# Antibody substitutions against a Cytophagales response regulator

The surface this antibody covers is a helix flanked by loops, an adjoining strand and the end of the target chain. It offers hydrophobic side chains, charges and exposed backbone. The target is a Cytophagales response regulator containing CheY-like receiver, AAA-type ATPase and DNA-binding domains, though the sequence here may be just one domain.

Target: MNSFHSIILVDDDPINNLINRRLITRLNISPIVEEFLEAEKAIEKLRRLDKSLNTLIFLDINMPVMNGWDFLNHYILEFSERNDKIVVLSSSIDFQDRQRASEYKCVFGFIEKPLTPEKIKSIL

Starting antibody Fv: VH: QVQLVQSGAEVKKPGASVKVSCKASGYTIRRHAMNWMRQAPGQGLEWMGWIYKFAMSTKYADKFQGRVTFTLDTSISTAYMELSRLRSDDTAVYYCARTGASVGGLDYWGQGTLVTVSS VL: DVVMTQSPLSLPVTLGQPASISCRSSQSLLRSDGNNNLHWYLQKPGQSPQLLIYKGSNRFSGVPDRFSGSGSGTDFTLKISRVEAEDVGVYYCMQNLGDSSTFGQGTKLEIK

Predicted complex (target, then binder):
């Protein structure tokens, strides 16, 4: 169906990354799943990754130091030539967070936590 | 130019369902919440809910929960509102309107669709 | 649910004179970013509503500068500095702070 070189999980909570890795592995949408606890480390990964290799990025907004909004602002400036699919994850039900995320052209969607198979399939 | 064009007026009997369409042009329909309102004759505006495909989310006003369904067909840029088990007090003009991104309010509205429920 | 209360519900005005419409919310509409999730609409006779003022005080594109919005939190005011014939209609305030929206009852503005 949809084919990604890799799936990138960016979340400062290692338990969220573990749960989401298990879910994503079960759906079998990519052979490569990488977790990052810090937004800066995910940025370093993208710098090294061939621009032709598309990724699916699940991005938590609420992270210390460099939050998800900071990541998105950086992504727009540095990675405009990439064709990654970015999906924002949040515990927030605040409509304004969804609206803010939609203003980022690189962001495909917004998912309220927790991830589920149905939610992931709706973005594929 | 953003434009919302709704389907034509409908006459229904009590107990039936109605499905109103709202075709969007000038923007990507999935990236804005599409709201539905109604206005009974001589009355004020009543918010029914929204569908927001970008957020994978739909919200129904409590009054309509269980009777209304919103859907979106992105391939033809069209939103739908279906109201079931119609009653005479569902007679109203039904509007679609989108939520503006930075504006935050309902910046563009459809022309309205009169739904008349009578025996 | 957030209740929106408009005052007055009927507003006869002499052409060329100012008009003022009040909108009160049962809860604060002020966000932490300093914006208020309060919007004003005009529905002219036989027409769909149109956005006039968004986020409490910002005029939407194409809206004449005789329209202004003010207030914050729970109390909001729409002012028309000089009423013109084309301003006739029903004015609504609306809140959309959370994931739900609420309209006021409407204020019918008429020329005396």
């Amino acid at each position: 169906m949809n084919s990604f070189h890799s799936i990138i999980l960016v979340d400062d909570d290692p338990i969220n990354n573990l749960i989401n890795r298990r879910l994503i592995t079960r759906l079998n949408i990519s052979p490569i799943v990488e977790e990052f606890l810090e937004a800066e480390k995910a940025i370093e990964k993208l710098r090294r990754l061939d621009k032709s290799l598309n990724t699916l990025i699940f991005l938590d907004i609420n992270m210390p130091v460099m939050n998800g909004w900071d990541f998105l602002n950086h992504y727009i400036l540095e990675f405009s030539e990439r064709n990654d699919k970015i999906v924002v994850l949040s515990s927030s039900i605040d409509f304004q967070d969804r609206q803010r995320a939609s203003e980022y052209k690189c962001v495909f969607g917004f998912i309220e936590k927790p991830l589920t198979p149905e939610k992931i399939k709706s973005i594929l | 130019q953003v434009q919302l064009v709704q389907s034509g007026a409908e006459v229904k009997k009590p107990g039936a369902s109605v499905k109103v369409s709202c075709k969007a042009s000038g923007y990507t329909i999935r990236r804005h919440a599409m709201n539905w309102m109604r206005q009974a004759p001589g009355q004020g505006l009543e918010w029914m809910g929204w569908i927001y495909k970008f957020a994978m989310s739909t919200k129904y006003a409590d009054k309509f929960q269980g009777r209304v369904t919103f859907t979106l067909d992105t391939s033809i840029s069209t939103a739908y509102m279906e109201l079931s088990r119609l009653r005479s007090d569902d007679t109203a003009v039904y509007y679609c309107a989108r939520t503006g991104a930075s504006v935050g309010g309902l910046d563009y509205w459809g022309q309205g669709t009169l739904v008349t429920v009578s025996s | 649910d957030v209740v929106m209360t408009q005052s007055p519900l009927s507003l006869p005005v002499t052409l060329g004179q100012p008009a003022s419409i009040s909108c009160r919310s049962s809860q604060s509409l002020l966000r932490s970013d300093g914006n208020n999730n309060l919007h004003w609409y005009l529905q002219k006779p036989g027409q769909s509503p149109q956005l006039l003022i968004y986020k409490g005080s910002n005029r939407f594109s194409g809206v004449p500068d005789r329209f202004s919005g003010s207030g914050s939190g729970t109390d909001f005011t729409l002012k028309i500095s000089r009423v013109e014939a084309e301003d006739v209609g029903v004015y609504y305030c609306m809140q959309n702070l959370g994931d739900s929206s609420t309209f006021g009852q409407g204020t019918k503005l008429e020329i005396k």

Numbering is sequential along each chain. All structures and binding effects here are computed predictions, not measurements.

## Heavy-chain S57E

What does glutamate do at this CDR-H2 position? It comes out ahead of the start in the prediction and is carried forward. Serine makes no steady contact, whereas glutamate lies against target Arg98 and forms a salt bridge with it. That attraction presumably outweighs repulsion from nearby target Glu112.

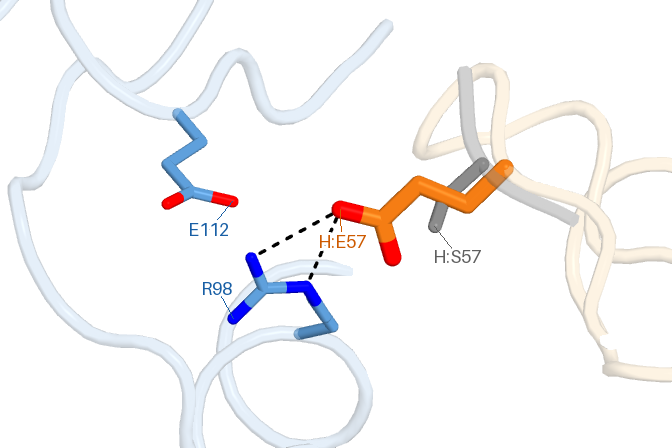
Heavy-chain S57E, with the old side chain gray, the new one orange, and target Arg98 and Glu112 blue. In every panel, a dashed line is a polar contact in that particular model; the text goes by what most predictions agree on, which may be fewer bonds.

## Heavy-chain R31S

How does serine fare here in CDR-H1? It comes out far behind the best design so far in the prediction. Arginine hydrogen-bonds to the backbone of target Ser102, Tyr104 and Val107. Serine probably cannot span that distance, but this design cannot be placed reliably on the target.

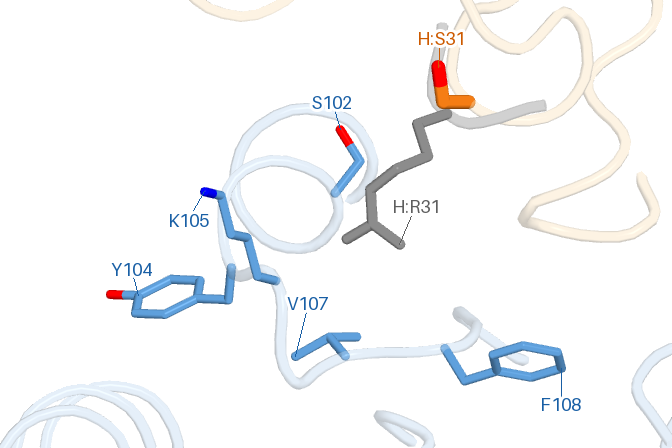
Heavy-chain R31S with target Ser102, Tyr104 and Val107.

## Heavy-chain A55Y

What happens when this CDR-H2 alanine becomes tyrosine? The prediction puts the design far behind. Alanine rests against target Arg98, and a large ring may crowd that spot. The modelled complex is too uncertain to show tyrosine's contacts.

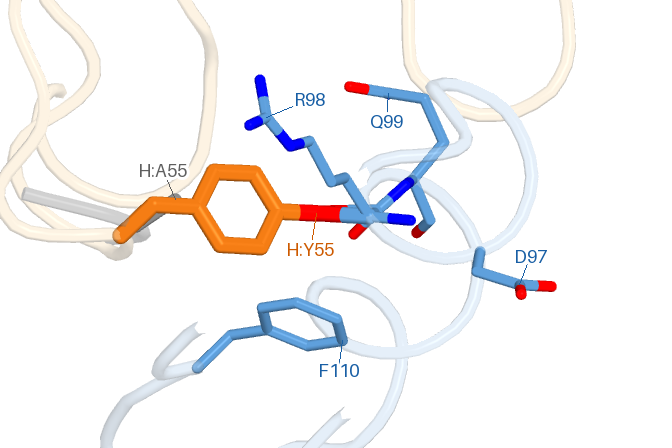
Heavy-chain A55Y with target Arg98 and Phe110.

## Light-chain R31Y

How does tyrosine compare with arginine in CDR-L1? It comes out far ahead in the prediction and is kept. Arginine forms a salt bridge with target Asp94 and touches Gln96; tyrosine hydrogen-bonds to Asp94 and lies against both. The backbone of light-chain Asn96 gains a hydrogen bond to target Gln96, while heavy-chain Ala101 and Ser102 lose contact with target Glu103. A ring with a polar tip may fit this end of the helix better than a flexible charge.

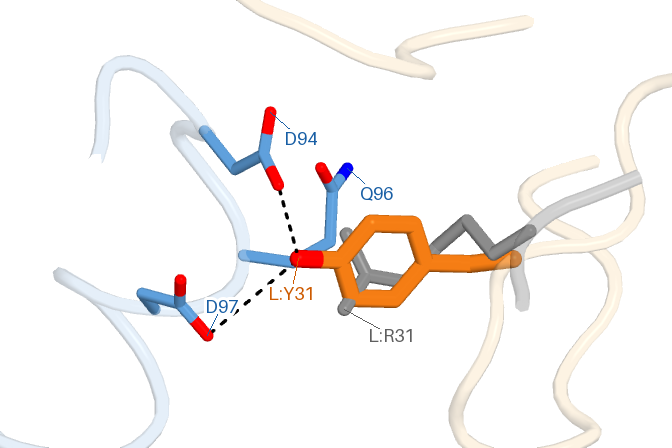
Light-chain R31Y with target Asp94, Gln96 and Asp97.

## Heavy-chain G104S

Does a small side chain here in CDR-H3 matter? The design comes out about level in the prediction, so glycine stays. Either residue only grazes target Gln99. The hydrogen bond to target Gln96 shifts from the backbone of light-chain Asn96 to that of light-chain Leu97, apparently an even trade.

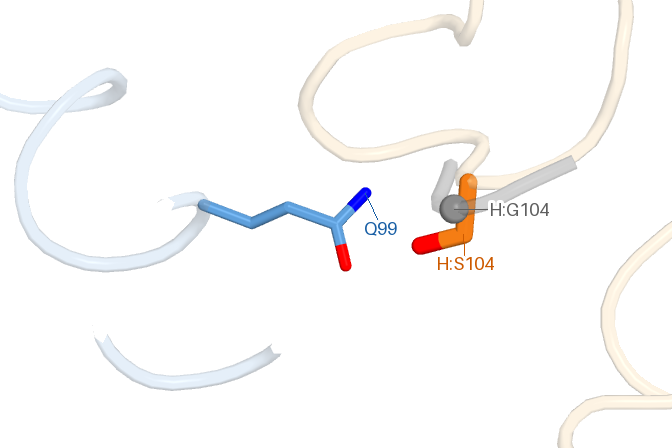
Heavy-chain G104S with target Gln99.

## Heavy-chain F54Y

What does adding a hydroxyl to this CDR-H2 ring do? It leaves the design far behind in the prediction. Phenylalanine nestles among target Ala101, Ser102 and Val107 through Phe110, with a backbone-to-backbone hydrogen bond to Phe110. Tyrosine bonds to the Ala101 backbone but loses the Phe110 bond and the packing with Ala101 and Val107.

Heavy-chain Arg30 also loses target Phe108, and heavy-chain Arg31 its bond to target Tyr104. The hydroxyl seems to displace the loops, at a cost that new contacts from light-chain Tyr31 do not repay.

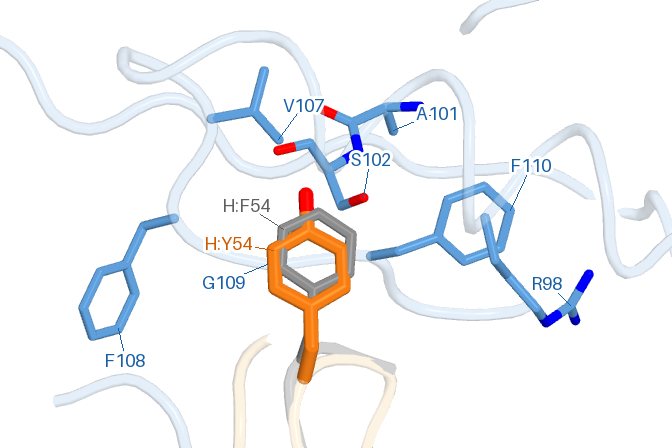
Heavy-chain F54Y with target Ala101, Val107 and Phe110.

## Heavy-chain E57S

What if serine returns to this position? In the prediction it comes out behind, and glutamate stays. Serine only brushes target Arg98, and light-chain Tyr31 loses its contacts with target Asp94. Together with S57E, this suggests that the salt bridge to Arg98 is useful.

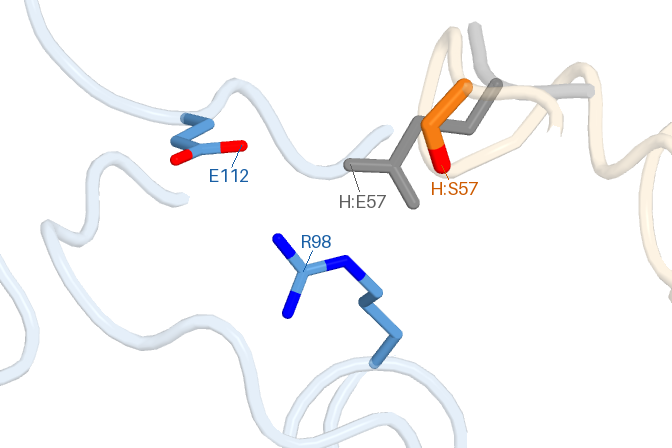
Heavy-chain E57S with target Arg98 and Glu112.

## Heavy-chain F54L

How does leucine compare with the ring? It comes out far behind in the prediction. Leucine keeps the backbone bond to target Phe110, but its packing shrinks to target Ser102 and Gly109. A new backbone bond between light-chain Gly98 and target Phe95 apparently cannot offset a poorly filled site.

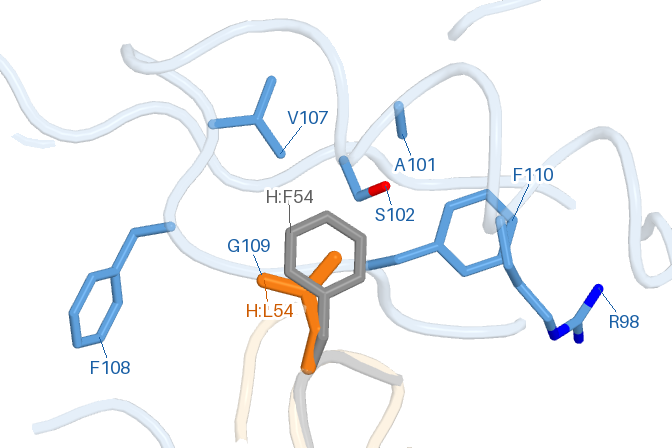
Heavy-chain F54L with target Ser102, Gly109 and Phe110.

## Light-chain N96P

What is the effect of proline in CDR-L3? This design falls behind in the prediction. The asparagine backbone hydrogen-bonds to target Gln96, whereas proline makes no lasting contact. Light-chain Tyr31 loses its bond to target Asp94, although heavy-chain Ser102 regains one to target Glu103. Proline restricts the backbone and lacks an amide hydrogen, which may disturb the loop.

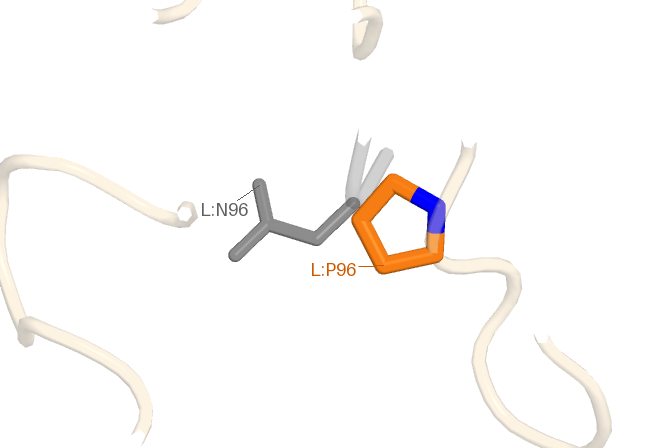
Close-up of light-chain N96P.

## Heavy-chain R30K

How does a different positive residue fare in CDR-H1? Lysine comes out behind in the prediction. Arginine lies against target Phe108 and hydrogen-bonds to its backbone, while lysine holds no steady contact. The flat guanidinium group seems to offer more than charge.

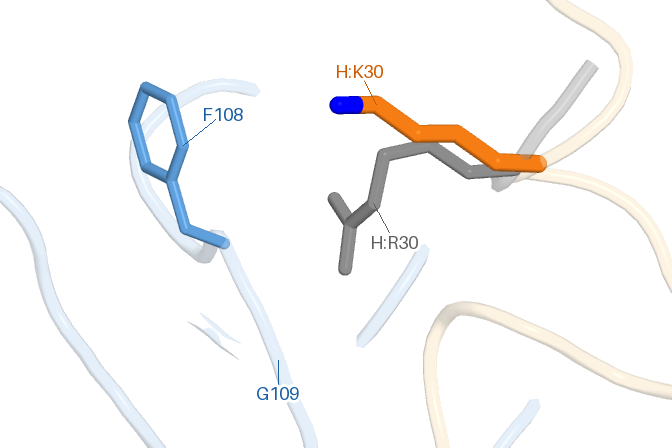
Heavy-chain R30K with target Phe108 and Gly109.

## Heavy-chain R31I

What does a hydrophobic residue do here? The prediction places it behind. Isoleucine only skims target Ser102, and its side chain cannot make arginine's hydrogen bonds to the target backbone. Losing those bonds could explain the serine result too, though the contacts do not show why serine costs more.

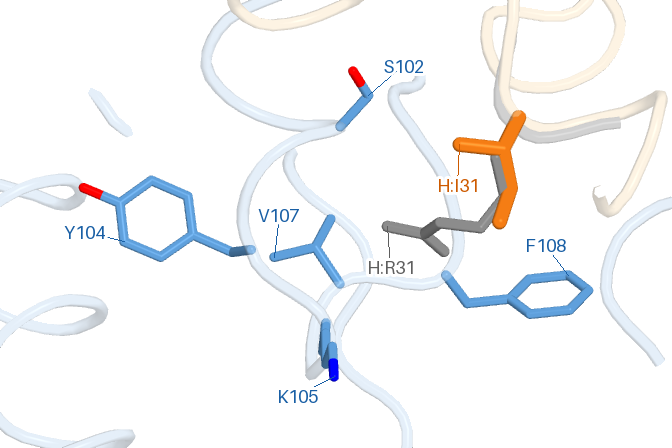
Heavy-chain R31I with target Ser102, Tyr104 and Val107.

## Heavy-chain F54M

How does flexible methionine fare in the ring's place? It comes out far behind in the prediction. It retains the backbone bond and much of the packing, but no longer presses against target Ala101 or Phe110. With tyrosine and leucine, this suggests a site suited to a flat, wholly nonpolar ring.

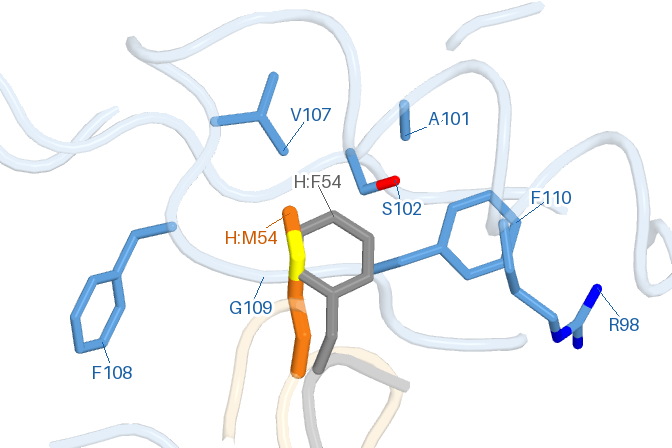
Heavy-chain F54M with target Ala101, Phe108 and Phe110.

## Heavy-chain Y52V

What follows when this CDR-H2 tyrosine becomes valine? The design lands far behind in the prediction. Tyrosine lies against target Phe95 and Arg98 and hydrogen-bonds to the Arg98 backbone. Valine lacks both the reach and the hydroxyl, a plausible cause, although no dependable arrangement of the complex emerges.

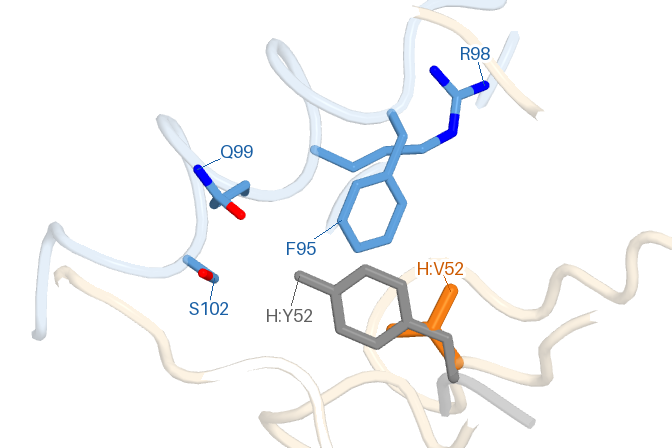
Heavy-chain Y52V with target Phe95, Arg98 and Gln99.

## Light-chain N37Y

What does a ring do at this CDR-L1 position? Tyrosine comes out ahead in the prediction and is carried forward. It gives up asparagine's hydrogen bond to target Gln96 but still rests against that residue, and heavy-chain Tyr52 gains a bond to target Gln99. A broad face against Gln96 may be worth more than the lost bond.

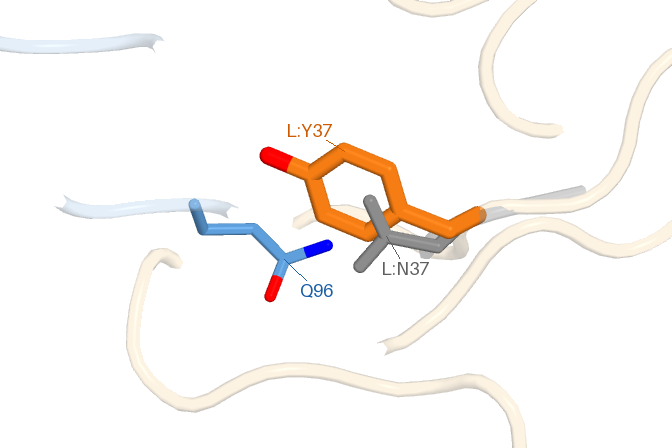
Light-chain N37Y with target Gln96.

## Light-chain Y37H

Does the kind of ring matter here? Histidine comes out about even with the best design so far in the prediction, and tyrosine stays. Both lie against target Gln96, suggesting that either ring serves. Heavy-chain Met56 gains contact with target Lys119, without evident benefit.

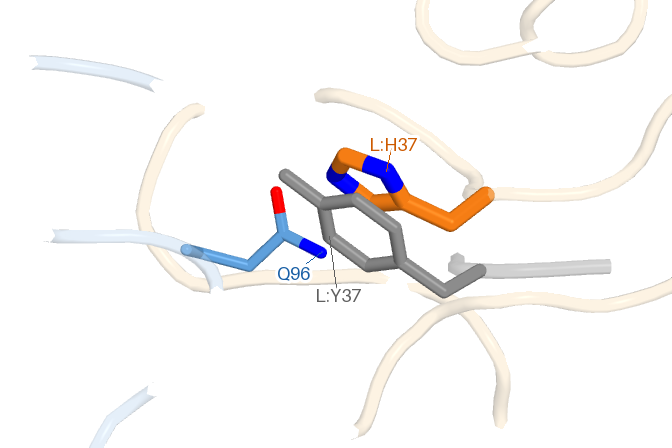
Light-chain Y37H with target Gln96.

## Heavy-chain R30K, with light-chain Tyr37 present

How does lysine fare in this setting? It again comes out behind in the prediction. This time it keeps the hydrogen bond to the backbone of target Phe108, but lacks arginine's packing there. Heavy-chain Tyr52 loses its bond to target Gln99, while heavy-chain Met56 reaches target Lys119. Both lysine designs lose the packing against Phe108, making that a likely cause.

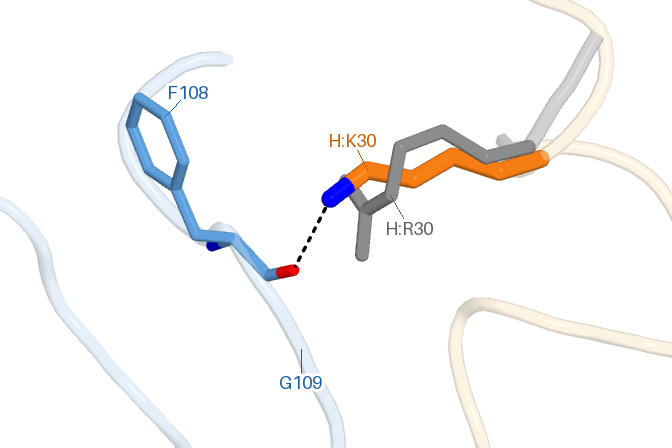
Heavy-chain R30K with target Phe108 and Gly109.

## Heavy-chain M56G

What happens when this CDR-H2 side chain is removed? The design comes out ahead in the prediction, and glycine is kept. Methionine lies against target Ile111, Ser122 and Ile123; glycine only grazes the latter two. However, heavy-chain Lys53 now touches target Ser122 and hydrogen-bonds to its backbone, and heavy-chain Arg30 bonds to the backbone of target Ile123. Less bulk or greater flexibility may let the end of the target chain approach these residues.

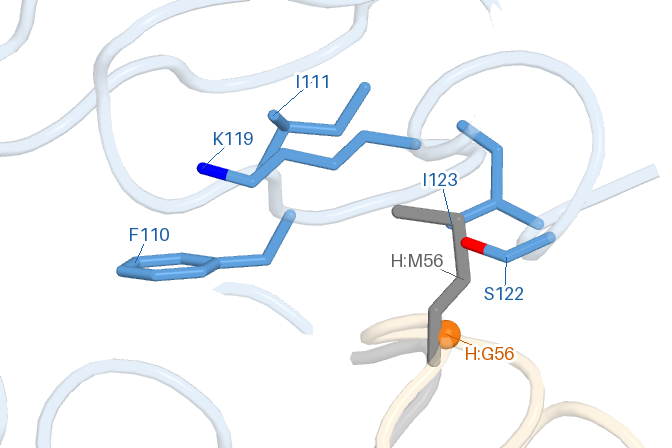
Heavy-chain M56G with target Ile111, Ser122 and Ile123.

## Heavy-chain M56G/S57E with light-chain R31Y/N37Y

The best design overall carries these substitutions and comes out far ahead of the start in the prediction, with a confidently modelled interface.

Final antibody Fv: VH: QVQLVQSGAEVKKPGASVKVSCKASGYTIRRHAMNWMRQAPGQGLEWMGWIYKFAGETKYADKFQGRVTFTLDTSISTAYMELSRLRSDDTAVYYCARTGASVGGLDYWGQGTLVTVSS VL: DVVMTQSPLSLPVTLGQPASISCRSSQSLLYSDGNNYLHWYLQKPGQSPQLLIYKGSNRFSGVPDRFSGSGSGTDFTLKISRVEAEDVGVYYCMQNLGDSSTFGQGTKLEIK

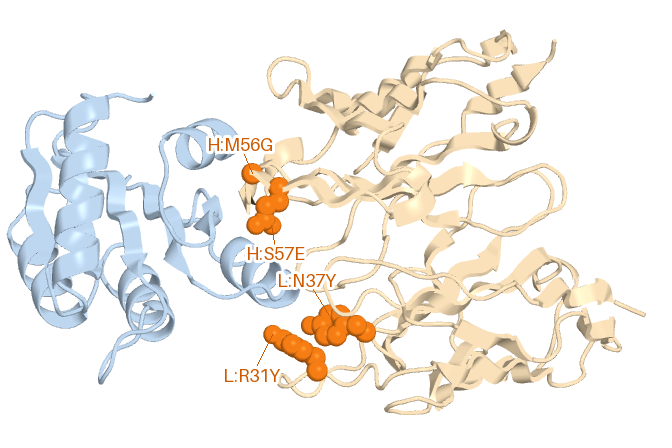
The final complex, with the target pale blue, the antibody pale orange and side chains that differ from the start as orange spheres.

## What this target wants from a binder

The predictions favor heavy-chain Phe54 between the target's helix and strand, and heavy-chain Tyr52 against target Phe95. They favor arginines at heavy-chain positions 30 and 31 to hydrogen-bond with exposed target backbone, and glutamate at 57 to pair with target Arg98. Small residues suit heavy-chain positions 55 and 56.

On the light chain, they favor tyrosine at 31 beside target Asp94, tyrosine or histidine at 37 against target Gln96, and a CDR-L3 backbone able to bond to that glutamine.

They weigh against replacing heavy-chain Phe54 even with similar residues, shortening heavy-chain Tyr52, exchanging either arginine, placing a bulky ring at heavy-chain position 55, or putting proline at light-chain position 96.